The target, a putative small protein: MDINRNLSKEPESLFYYQPGDLVILKHAELNSPIMLVQEKVTRQFKQGGKICDMFKGMKCIWFDKNNVLQEAIFSTKDLQLYK

The starting nanobody, numbered sequentially along its chain: EVQLVESGGGLVQPGGSLRLSCAASGFTFDSSVMAWFRQAPGKEREGVSGIFTKVGIPYYADSVKGRFTISSDNAKNTVYLQMNSLRPEDTAVYYCARYDLSYSSSSSTAEFQYWGKGTLVTVSS

The two are predicted to dock like this:
């Protein structure tokens, strides 16, 4: 499978985002809230007796339609920068 | 030390206007989430308006859309709430709040970490 061809036809996603970046969901079309990146999320696991970190996603926050601040963790593949 | 100081509350007639200010100190304003909340007697505190200060993107509760305008002056570390066409049901203590992006949440909900003491707004004839 040619992953590079597929990437050239889709909205750009970054490998990581920085705290304070504005992002939207790449494939949510017109319904994505504008979200603010808060932090990188990792999960620890053991490998050969050592503790290692596995990247899980970016914690993002946004105001919902009722002006309530929400948070969730998103894979970077699902995100793109908002301008 | 983070401090949030509200001002601009007072007594106003229905249909009148007030402008609230929230002067902030002790942090860098450029990547903050700032919000106004209000609490009327006997009611739960509710969100009124919020802003991502980096780009000035505003958010509003439906009950205040078209009447209230949130803005920020990042050079002065100040957030404003312009309240127009005030109604008796807008009577409440208004609180300024800040969500610090560097503060790790221990729960599944995003909760504002810093709060002002509040400023009273009374809308009465």
């Amino acid at each position: 499978m040619d992953i590079n061809r597929n990437l050239s036809k889709e909205p750009e996603s970054l490998f990581y985002y920085q705290p304070g970046d504005l992002v939207i969901l790449k494939h949510a079309e017109l319904n994505s809230p504008i979200m603010l990146v808060q932090e990188k999320v990792t999960r620890q696991f053991k490998q050969g007796g050592k503790i290692c970190d596995m990247f899980k996603g970016m914690k993002c926050i946004w105001f919902d339609k009722n002006n309530v601040l929400q948070e969730a963790i998103f894979s970077t593949k699902d995100l793109q920068l908002y301008k | 030390e983070v401090q949030l100081v509200e001002s601009g509350g007072g007594l106003v007639q229905p249909g009148g206007s007030l402008r609230l200010s929230c002067a902030a100190s002790g942090f860098t304003f450029d990547s903050s989430v700032m919000a106004w909340f209000r609490q009327a007697p006997g009611k739960e505190r509710e969100g009124v308006s919020g802003i991502f200060t980096k780009v000035g993107i505003p958010y509003y509760a439906d009950s205040v859309k078209g009447r209230f305008t949130i803005s920020s002056d990042n050079a002065k570390n100040t957030v404003y709430l312009q309240m127009n066409s005030l109604r008796p049901e807008d009577t409440a203590v208004y609180y300024c709040a800040r969500y610090d992006l560097s503060y790790s949440s221990s729960s599944s909900t995003a909760e504002f970490q810093y709060w002002g003491k509040g400023t009273l707004v009374t809308v009465s004839s």

All structures and binding outcomes described here were computed, and none was measured.

The first variant carried Ala110→Gln in the binder's CDR3, where alanine rested against the target's Leu69 and Glu71. When assessed, it was predicted to underperform the parent sequence, which was retained. No reliable bound structure emerged. The longer side chain may have been hard to accommodate in the loop as it then lay.

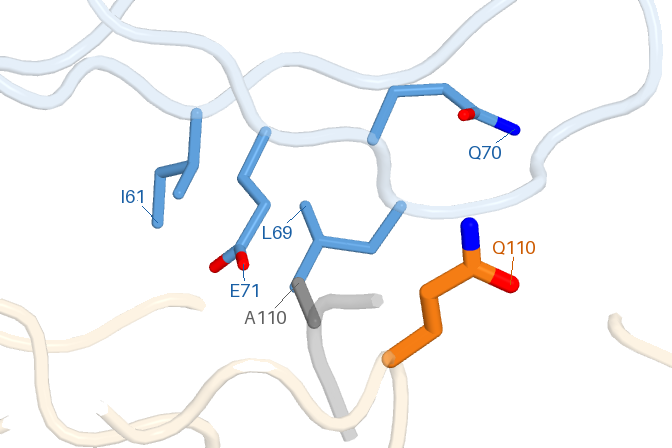
Ala110→Gln overlaid on the parent's pose near target Leu69 and Glu71, with the old side chain gray, the new one orange and target residues blue. These views use one predicted model apiece and draw its polar contacts as dashes; only those that persist from model to model count as bonds in the text.

Ser105→Met and Ser107→Arg replaced two CDR3 serines that grazed the target's Glu71, with Ser105 also brushing Lys59. The computed verdict was that the pair destabilized binding. The complex could not be modelled with confidence, so there was no evidence of a salt bridge between the arginine and Glu71.

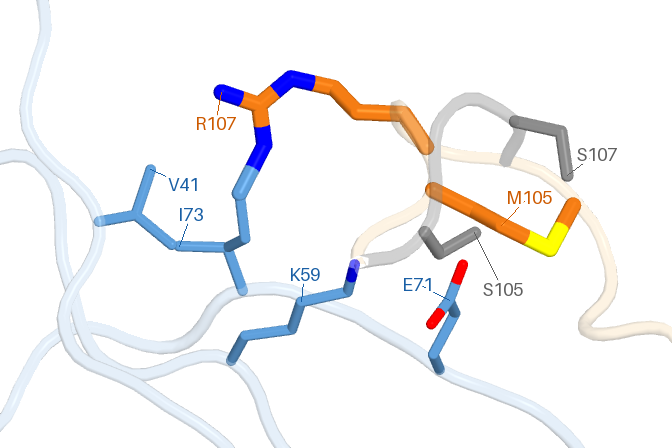
Ser105→Met and Ser107→Arg near target Lys59, Glu71 and Ile73.

Ser105→Asn altered only the serine beside the target's Lys59 and Glu71. The change was predicted to hurt binding, and the binder's placement became uncertain. Since asparagine is also polar, the small size of serine may have mattered here.

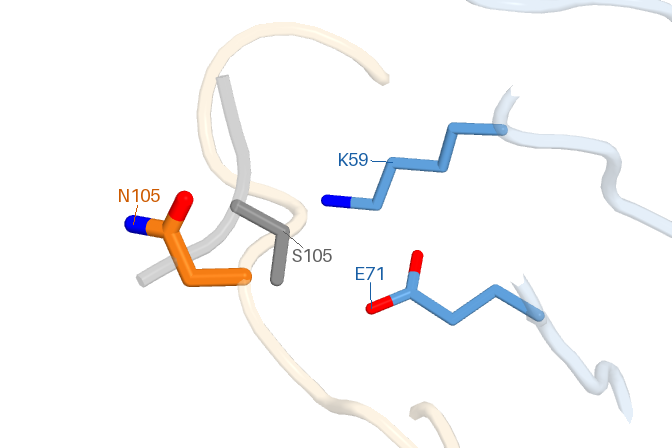
Ser105→Asn beside target Lys59 and Glu71.

The next variant combined Ile57→Tyr in CDR2 with Tyr99→Arg, Ser107→Tyr and Ala110→Gly in CDR3. Ile57 had leaned on the target's Ile34, while Tyr99 hydrogen-bonded to Gln38 and covered Ile61 and Leu69. Together the substitutions lowered the predicted affinity. No dependable structure resulted, though a charged arginine would plausibly be a poor match for that nonpolar patch.

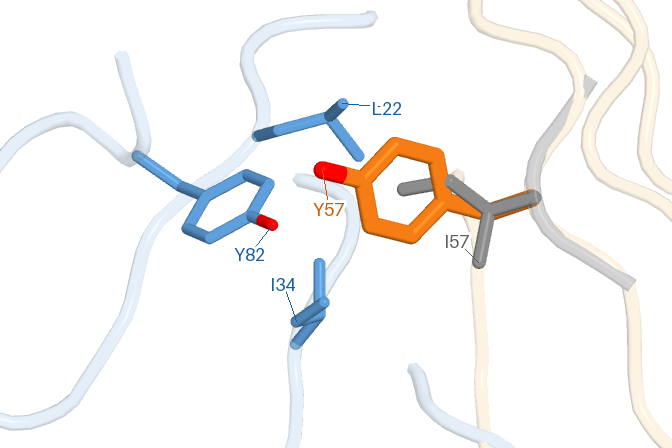
Ile57→Tyr overlaid on the parent's pose near target Leu22, Ile34 and Tyr82.

Tyr59→Phe, Tyr99→Trp, Tyr103→Gly and Ser107→Ala were made together. Tyr59 had hydrogen-bonded to the backbone of the target's Ile34 and touched Phe63, while Tyr99 and the backbone of Tyr103 bonded to the target's Gln38. The variant was expected to leave the binder less able to bind. Its geometry was unresolved, but lost hydroxyl groups or a floppier CDR3 could have contributed.

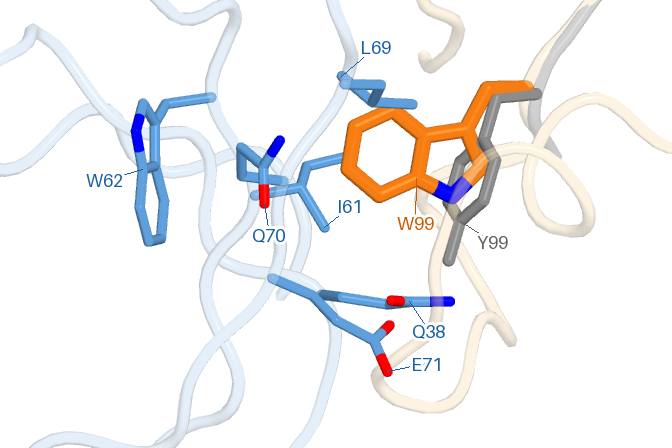
Tyr99→Trp overlaid on the parent's pose near target Gln38, Ile61 and Leu69.

Ser108→Asn changed a CDR3 residue in glancing contact with the target's Glu71. In the predictions it performed on par with the parent sequence, and it was not kept. Asparagine likewise only skimmed Glu71. Elsewhere, binder Ala35 met target Phe63 and the backbone of binder Ser49 and Gly50 bonded to target Asn67, with no evident benefit.

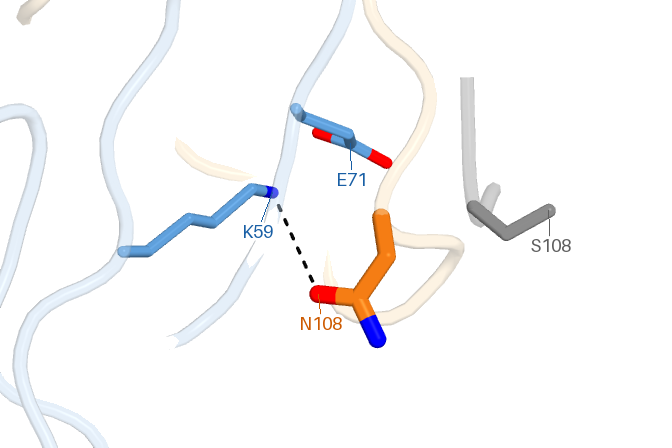
Ser108→Asn near target Lys59 and Glu71, with the parent overlaid on the variant's pose.

Ile57→Leu and Ser108→Gly changed the binder residues facing the target's Ile34 and Glu71, respectively. On assessment, the variant was predicted to outperform the parent sequence, and it became the new parent. Leucine preserved the contact with Ile34, while Gly108 formed a backbone-to-backbone hydrogen bond with Glu71. Glycine can adopt conformations that other residues disfavor, which may have let CDR3 settle along this target strand, although neither substitution was tested alone.

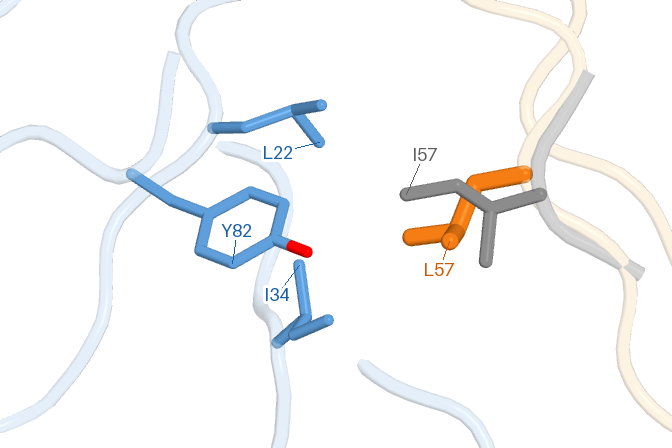
Ile57→Leu near target Leu22, Ile34 and Tyr82.

Phe52→Tyr added a hydroxyl to a CDR2 ring nestled among the target's Leu22, Leu36 and Phe63. The prediction judged it strongly destabilizing for binding, and no credible complex was obtained. This hydrophobic site probably offered the hydroxyl neither room nor a hydrogen-bonding partner to repay the loss of water.

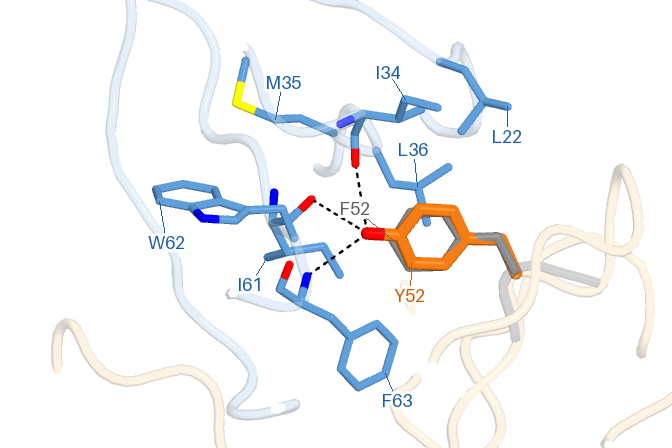
Phe52→Tyr among target Leu22, Leu36 and Phe63.

Another variant joined Phe29→Leu, Lys54→Ser, Tyr59→Ser and Ala110→Gln. In the parent, Phe29 of CDR1 had no persistent target contact, Lys54 and Tyr59 bonded to the target backbone at Gly20 and Ile34, respectively, and Ala110 both touched target Leu69 and paired with its backbone. The combined change was predicted to help binding, and all four substitutions were carried forward.

Gln110 kept the backbone bond and stretched along the target's Leu69, Gln70 and Glu71. Ser59 stayed against target Phe63 and bonded to Asn67, while Ser54 merely grazed target Leu36. The binder's Phe52 left Leu22 and gained Ile61, Trp62 and Leu69, and its Tyr99 lost hold of Gln38, suggesting that the interface had shifted. Ala110→Gln had been unfavorable alone, so either its new surroundings suited it or the other substitutions outweighed its cost.

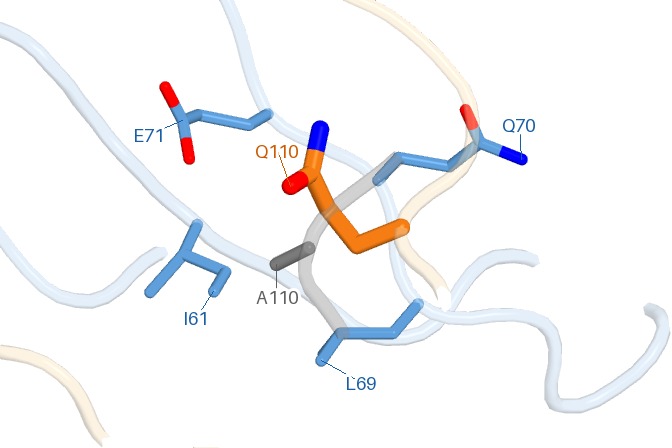
Ala110→Gln beside target Leu69, Gln70 and Glu71.

Ile51→Ala and Tyr99→Phe trimmed a CDR2 residue that scarcely reached the target's Phe63 and a CDR3 ring lying on Ile61 and Leu69. Their effect was to lower the predicted affinity sharply, with no trustworthy structure to show why. Ile51 may have supported the shape of CDR2, or the tyrosine hydroxyl may have mattered more than its contacts suggested.

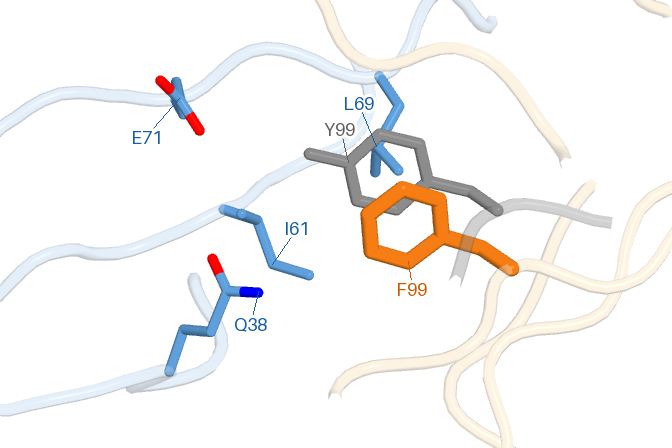
Tyr99→Phe near target Ile61, Leu69 and Glu71.

Thr53→Pro altered a CDR2 position with no lasting contact to the target. It was expected to leave the binder better able to bind, and it entered the parent sequence. Proline made no steady contact either, although binder Thr109 now rested on target Val68. The contacts did not clearly explain the gain, but proline restricts the backbone and may have steadied the loop next to Phe52.

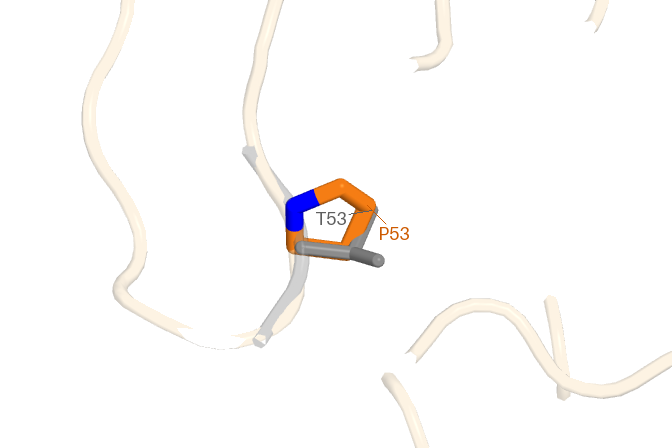
Thr53→Pro, with no target residue close enough to be drawn.

Leu57→Phe, Tyr99→Gln, Ser107→Asn and Thr109→Ser came next. Leu57 lay on target Ile34, and Ser107 skimmed target residues Glu71 to Ile73. Tyr99 covered the target's Ile61 and Leu69 and by now bonded to Glu71, while Thr109 touched Val68 and bonded to Gln70. In the predictions, this variant performed far worse than the parent sequence. Phe57 additionally reached target Leu22, but Gln99 hardly met Leu69, and residues 107 and 109 came away. A loosened CDR3 probably outweighed any extra packing by CDR2.

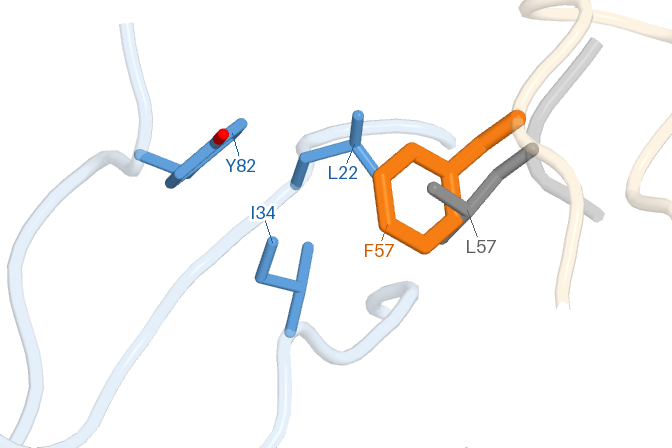
Leu57→Phe near target Leu22, Ile34 and Tyr82.

Phe112→Tyr modified a CDR3 ring seated on the target's Phe63 and Leu69. Once assessed, it was predicted to perform like the parent sequence, which stayed in place. Tyrosine kept Leu69 but lost Phe63. This position evidently tolerated a hydroxyl better than position 52, perhaps because it was less enclosed.

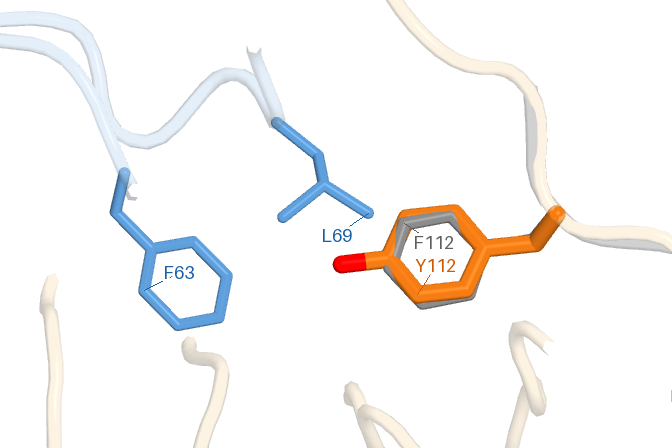
Phe112→Tyr beside target Phe63 and Leu69.

Ser54→Gln, Leu101→Ile, Ser105→Asp and Gly108→Asn were introduced together. Leu101 had fitted against the target's Leu36, Gln38 and Ile61, Ser54 had brushed Leu36, and both Ser105 and Gly108 had hydrogen-bonded to the target's Glu71. The computed verdict was a large destabilization of binding. Ile101 retained only its backbone bond to Gln38, Gln54 grazed target Gly20, and binder positions 99, 105 and 108 all lost their bonds to Glu71. Repulsion between aspartate and that glutamate was one likely contributor.

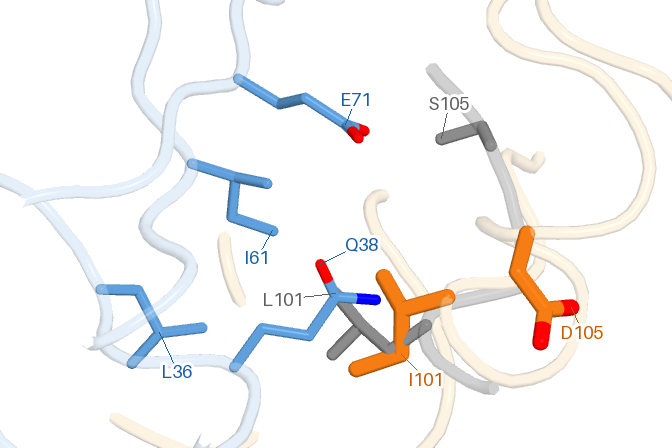
Leu101→Ile and Ser105→Asp near target Leu36, Gln38, Ile61 and Glu71.

Tyr99→Ser and Gly108→Arg both replaced hydrogen-bonding partners of the target's Glu71. The change was predicted to hurt binding severely, and no convincing bound arrangement was found. Serine probably could not cover target Ile61 and Leu69 as the ring had, and arginine, despite its complementary charge, may have disturbed the backbone pairing.

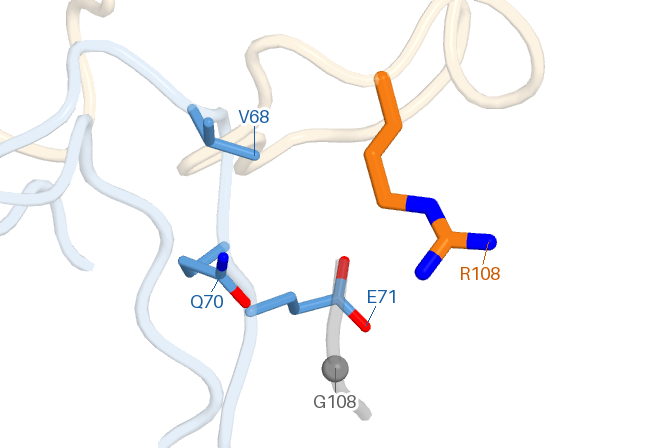
Gly108→Arg overlaid on the parent's pose near target Val68, Gln70 and Glu71.

Gly50→Tyr, Ser54→Asn, Leu101→Phe and Ser107→Lys each enlarged a binder residue. Gly50 had lain just within reach of the target's Phe63 and Asn67, and of the four only Leu101 was closely packed, against Leu36, Gln38 and Ile61. The substitutions greatly lowered the modelled affinity. Crowding was a plausible cause, but the structure was too uncertain to locate it.

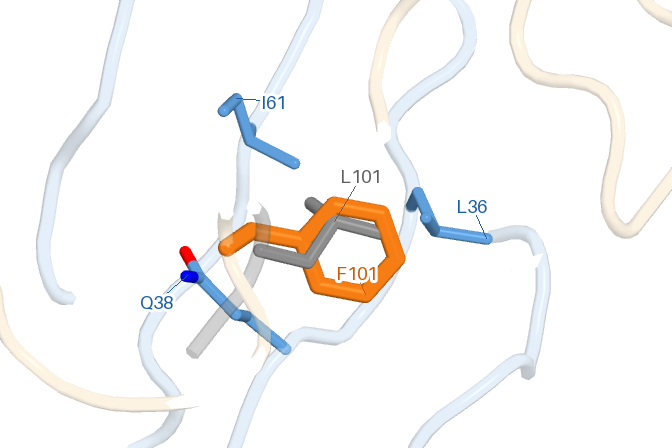
Leu101→Phe overlaid on the parent's pose near target Leu36, Gln38 and Ile61.

Ile51→Pro changed a CDR2 residue in marginal contact with the target's Phe63. It was expected to leave the binder much less able to bind, and it gave no reliable complex. Both variants that removed Ile51 fared very poorly, which suggested a structural role in positioning the neighboring Phe52. Proline also lacks the backbone NH that a strand uses for pairing.

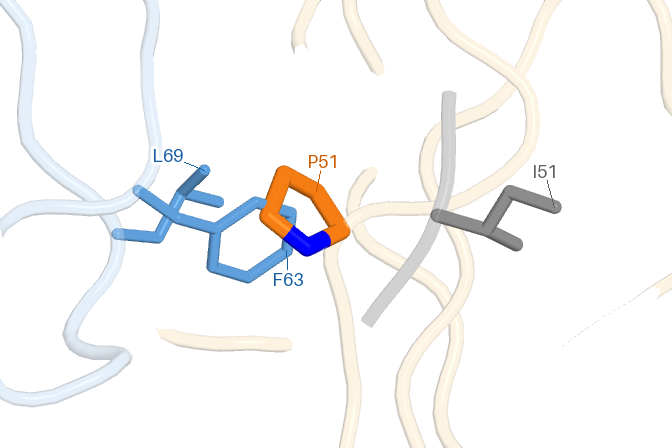
Ile51→Pro overlaid on the parent's pose near target Phe63 and Leu69.

Leu101→Ile, Tyr103→Ile, Ser107→Tyr and Gly108→Asn all fell within CDR3, the first two beside the target's Gln38 and the others beside Glu71. Against the target, the variant was predicted to perform far worse than the parent sequence. Ile101 held Gln38 but lost Leu36 and Ile61, residues 107 and 108 disengaged, and binder Tyr99 lost Ile61 and Glu71. Branching nearer the backbone may have kept isoleucine from filling leucine's place. Asparagine at 108 had been neutral in place of serine, but here it displaced a glycine that paired with the target.

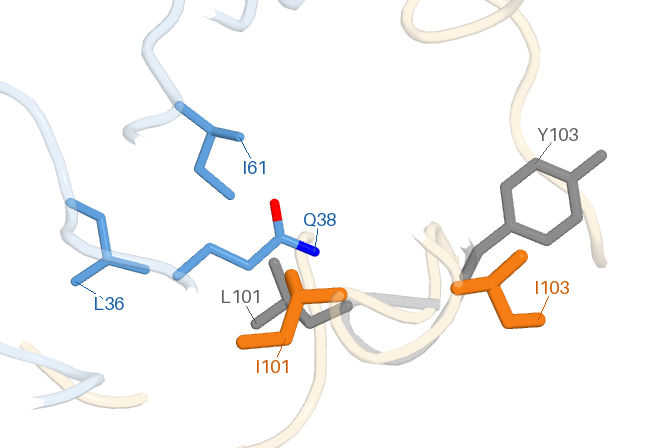
Leu101→Ile and Tyr103→Ile near target Leu36, Gln38 and Ile61.

Phe52→Ile was combined with Ser107→Thr, Gly108→Ala and Thr109→Val. Phe52 had spanned the target's Leu36, Ile61, Trp62, Phe63 and Leu69, while the CDR3 residues ran along the target strand from Val68 to Ile73. When assessed, the variant was predicted to underperform the parent sequence by a wide margin. Ile52 reached only Leu36, residues 107 and 108 lost contact, and Val109 lay against Glu71 without threonine's bonds to Gln70. Hydrophobic packing and strand pairing probably both suffered.

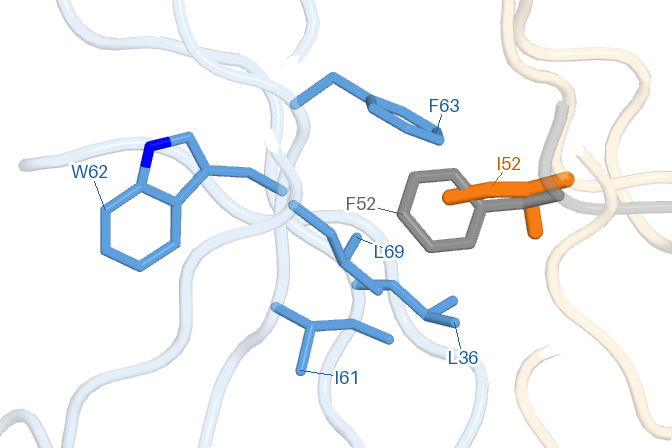
Phe52→Ile among target Leu36, Ile61, Trp62, Phe63 and Leu69.

The best design overall was the variant that introduced Thr53→Pro, which also carried Phe29→Leu, Lys54→Ser, Ile57→Leu, Tyr59→Ser, Ser108→Gly and Ala110→Gln. It was predicted to bind far better than the starting nanobody, with an interface modelled at moderate confidence.

Its sequence: EVQLVESGGGLVQPGGSLRLSCAASGFTLDSSVMAWFRQAPGKEREGVSGIFPSVGLPSYADSVKGRFTISSDNAKNTVYLQMNSLRPEDTAVYYCARYDLSYSSSSGTQEFQYWGKGTLVTVSS

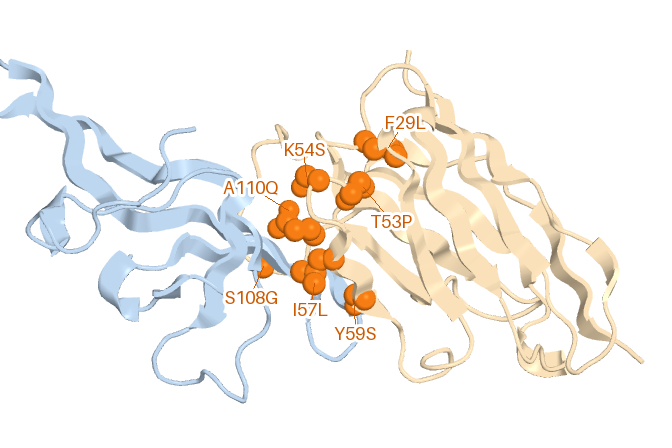
The whole final complex, with the target pale blue, the binder pale orange and the side chains that differ from the start as orange spheres.

Against this target, the predictions favored nonpolar side chains covering the surface formed by Leu36, Ile61, Phe63 and Leu69. The binder's Phe52 was central, accompanied by tyrosine at 99, leucine at 101, valine at 33 and either phenylalanine or tyrosine at 112. Its Val55 and Leu57 extended the cover to target Leu22 and Ile34, and its small, polar Ser59 reached Asn67. Behind these contacts, isoleucine at 51 and proline at 53 were preferred, probably for the shape they gave CDR2.

The predictions also favored a CDR3 that paired with the target strand from Val68 to Glu71, through Gly108, Thr109 and, in that setting, Gln110. The target's Glu71 was best met by neutral partners: Tyr99, Ser105 and the backbone of Gly108. Single substitutions argued against a hydroxyl on the ring at 52, proline at 51 and asparagine at 105. Combined substitutions argued, less directly, against replacing Tyr99, Leu101 or Gly108, and against adding bulk or charge at 105 and 107.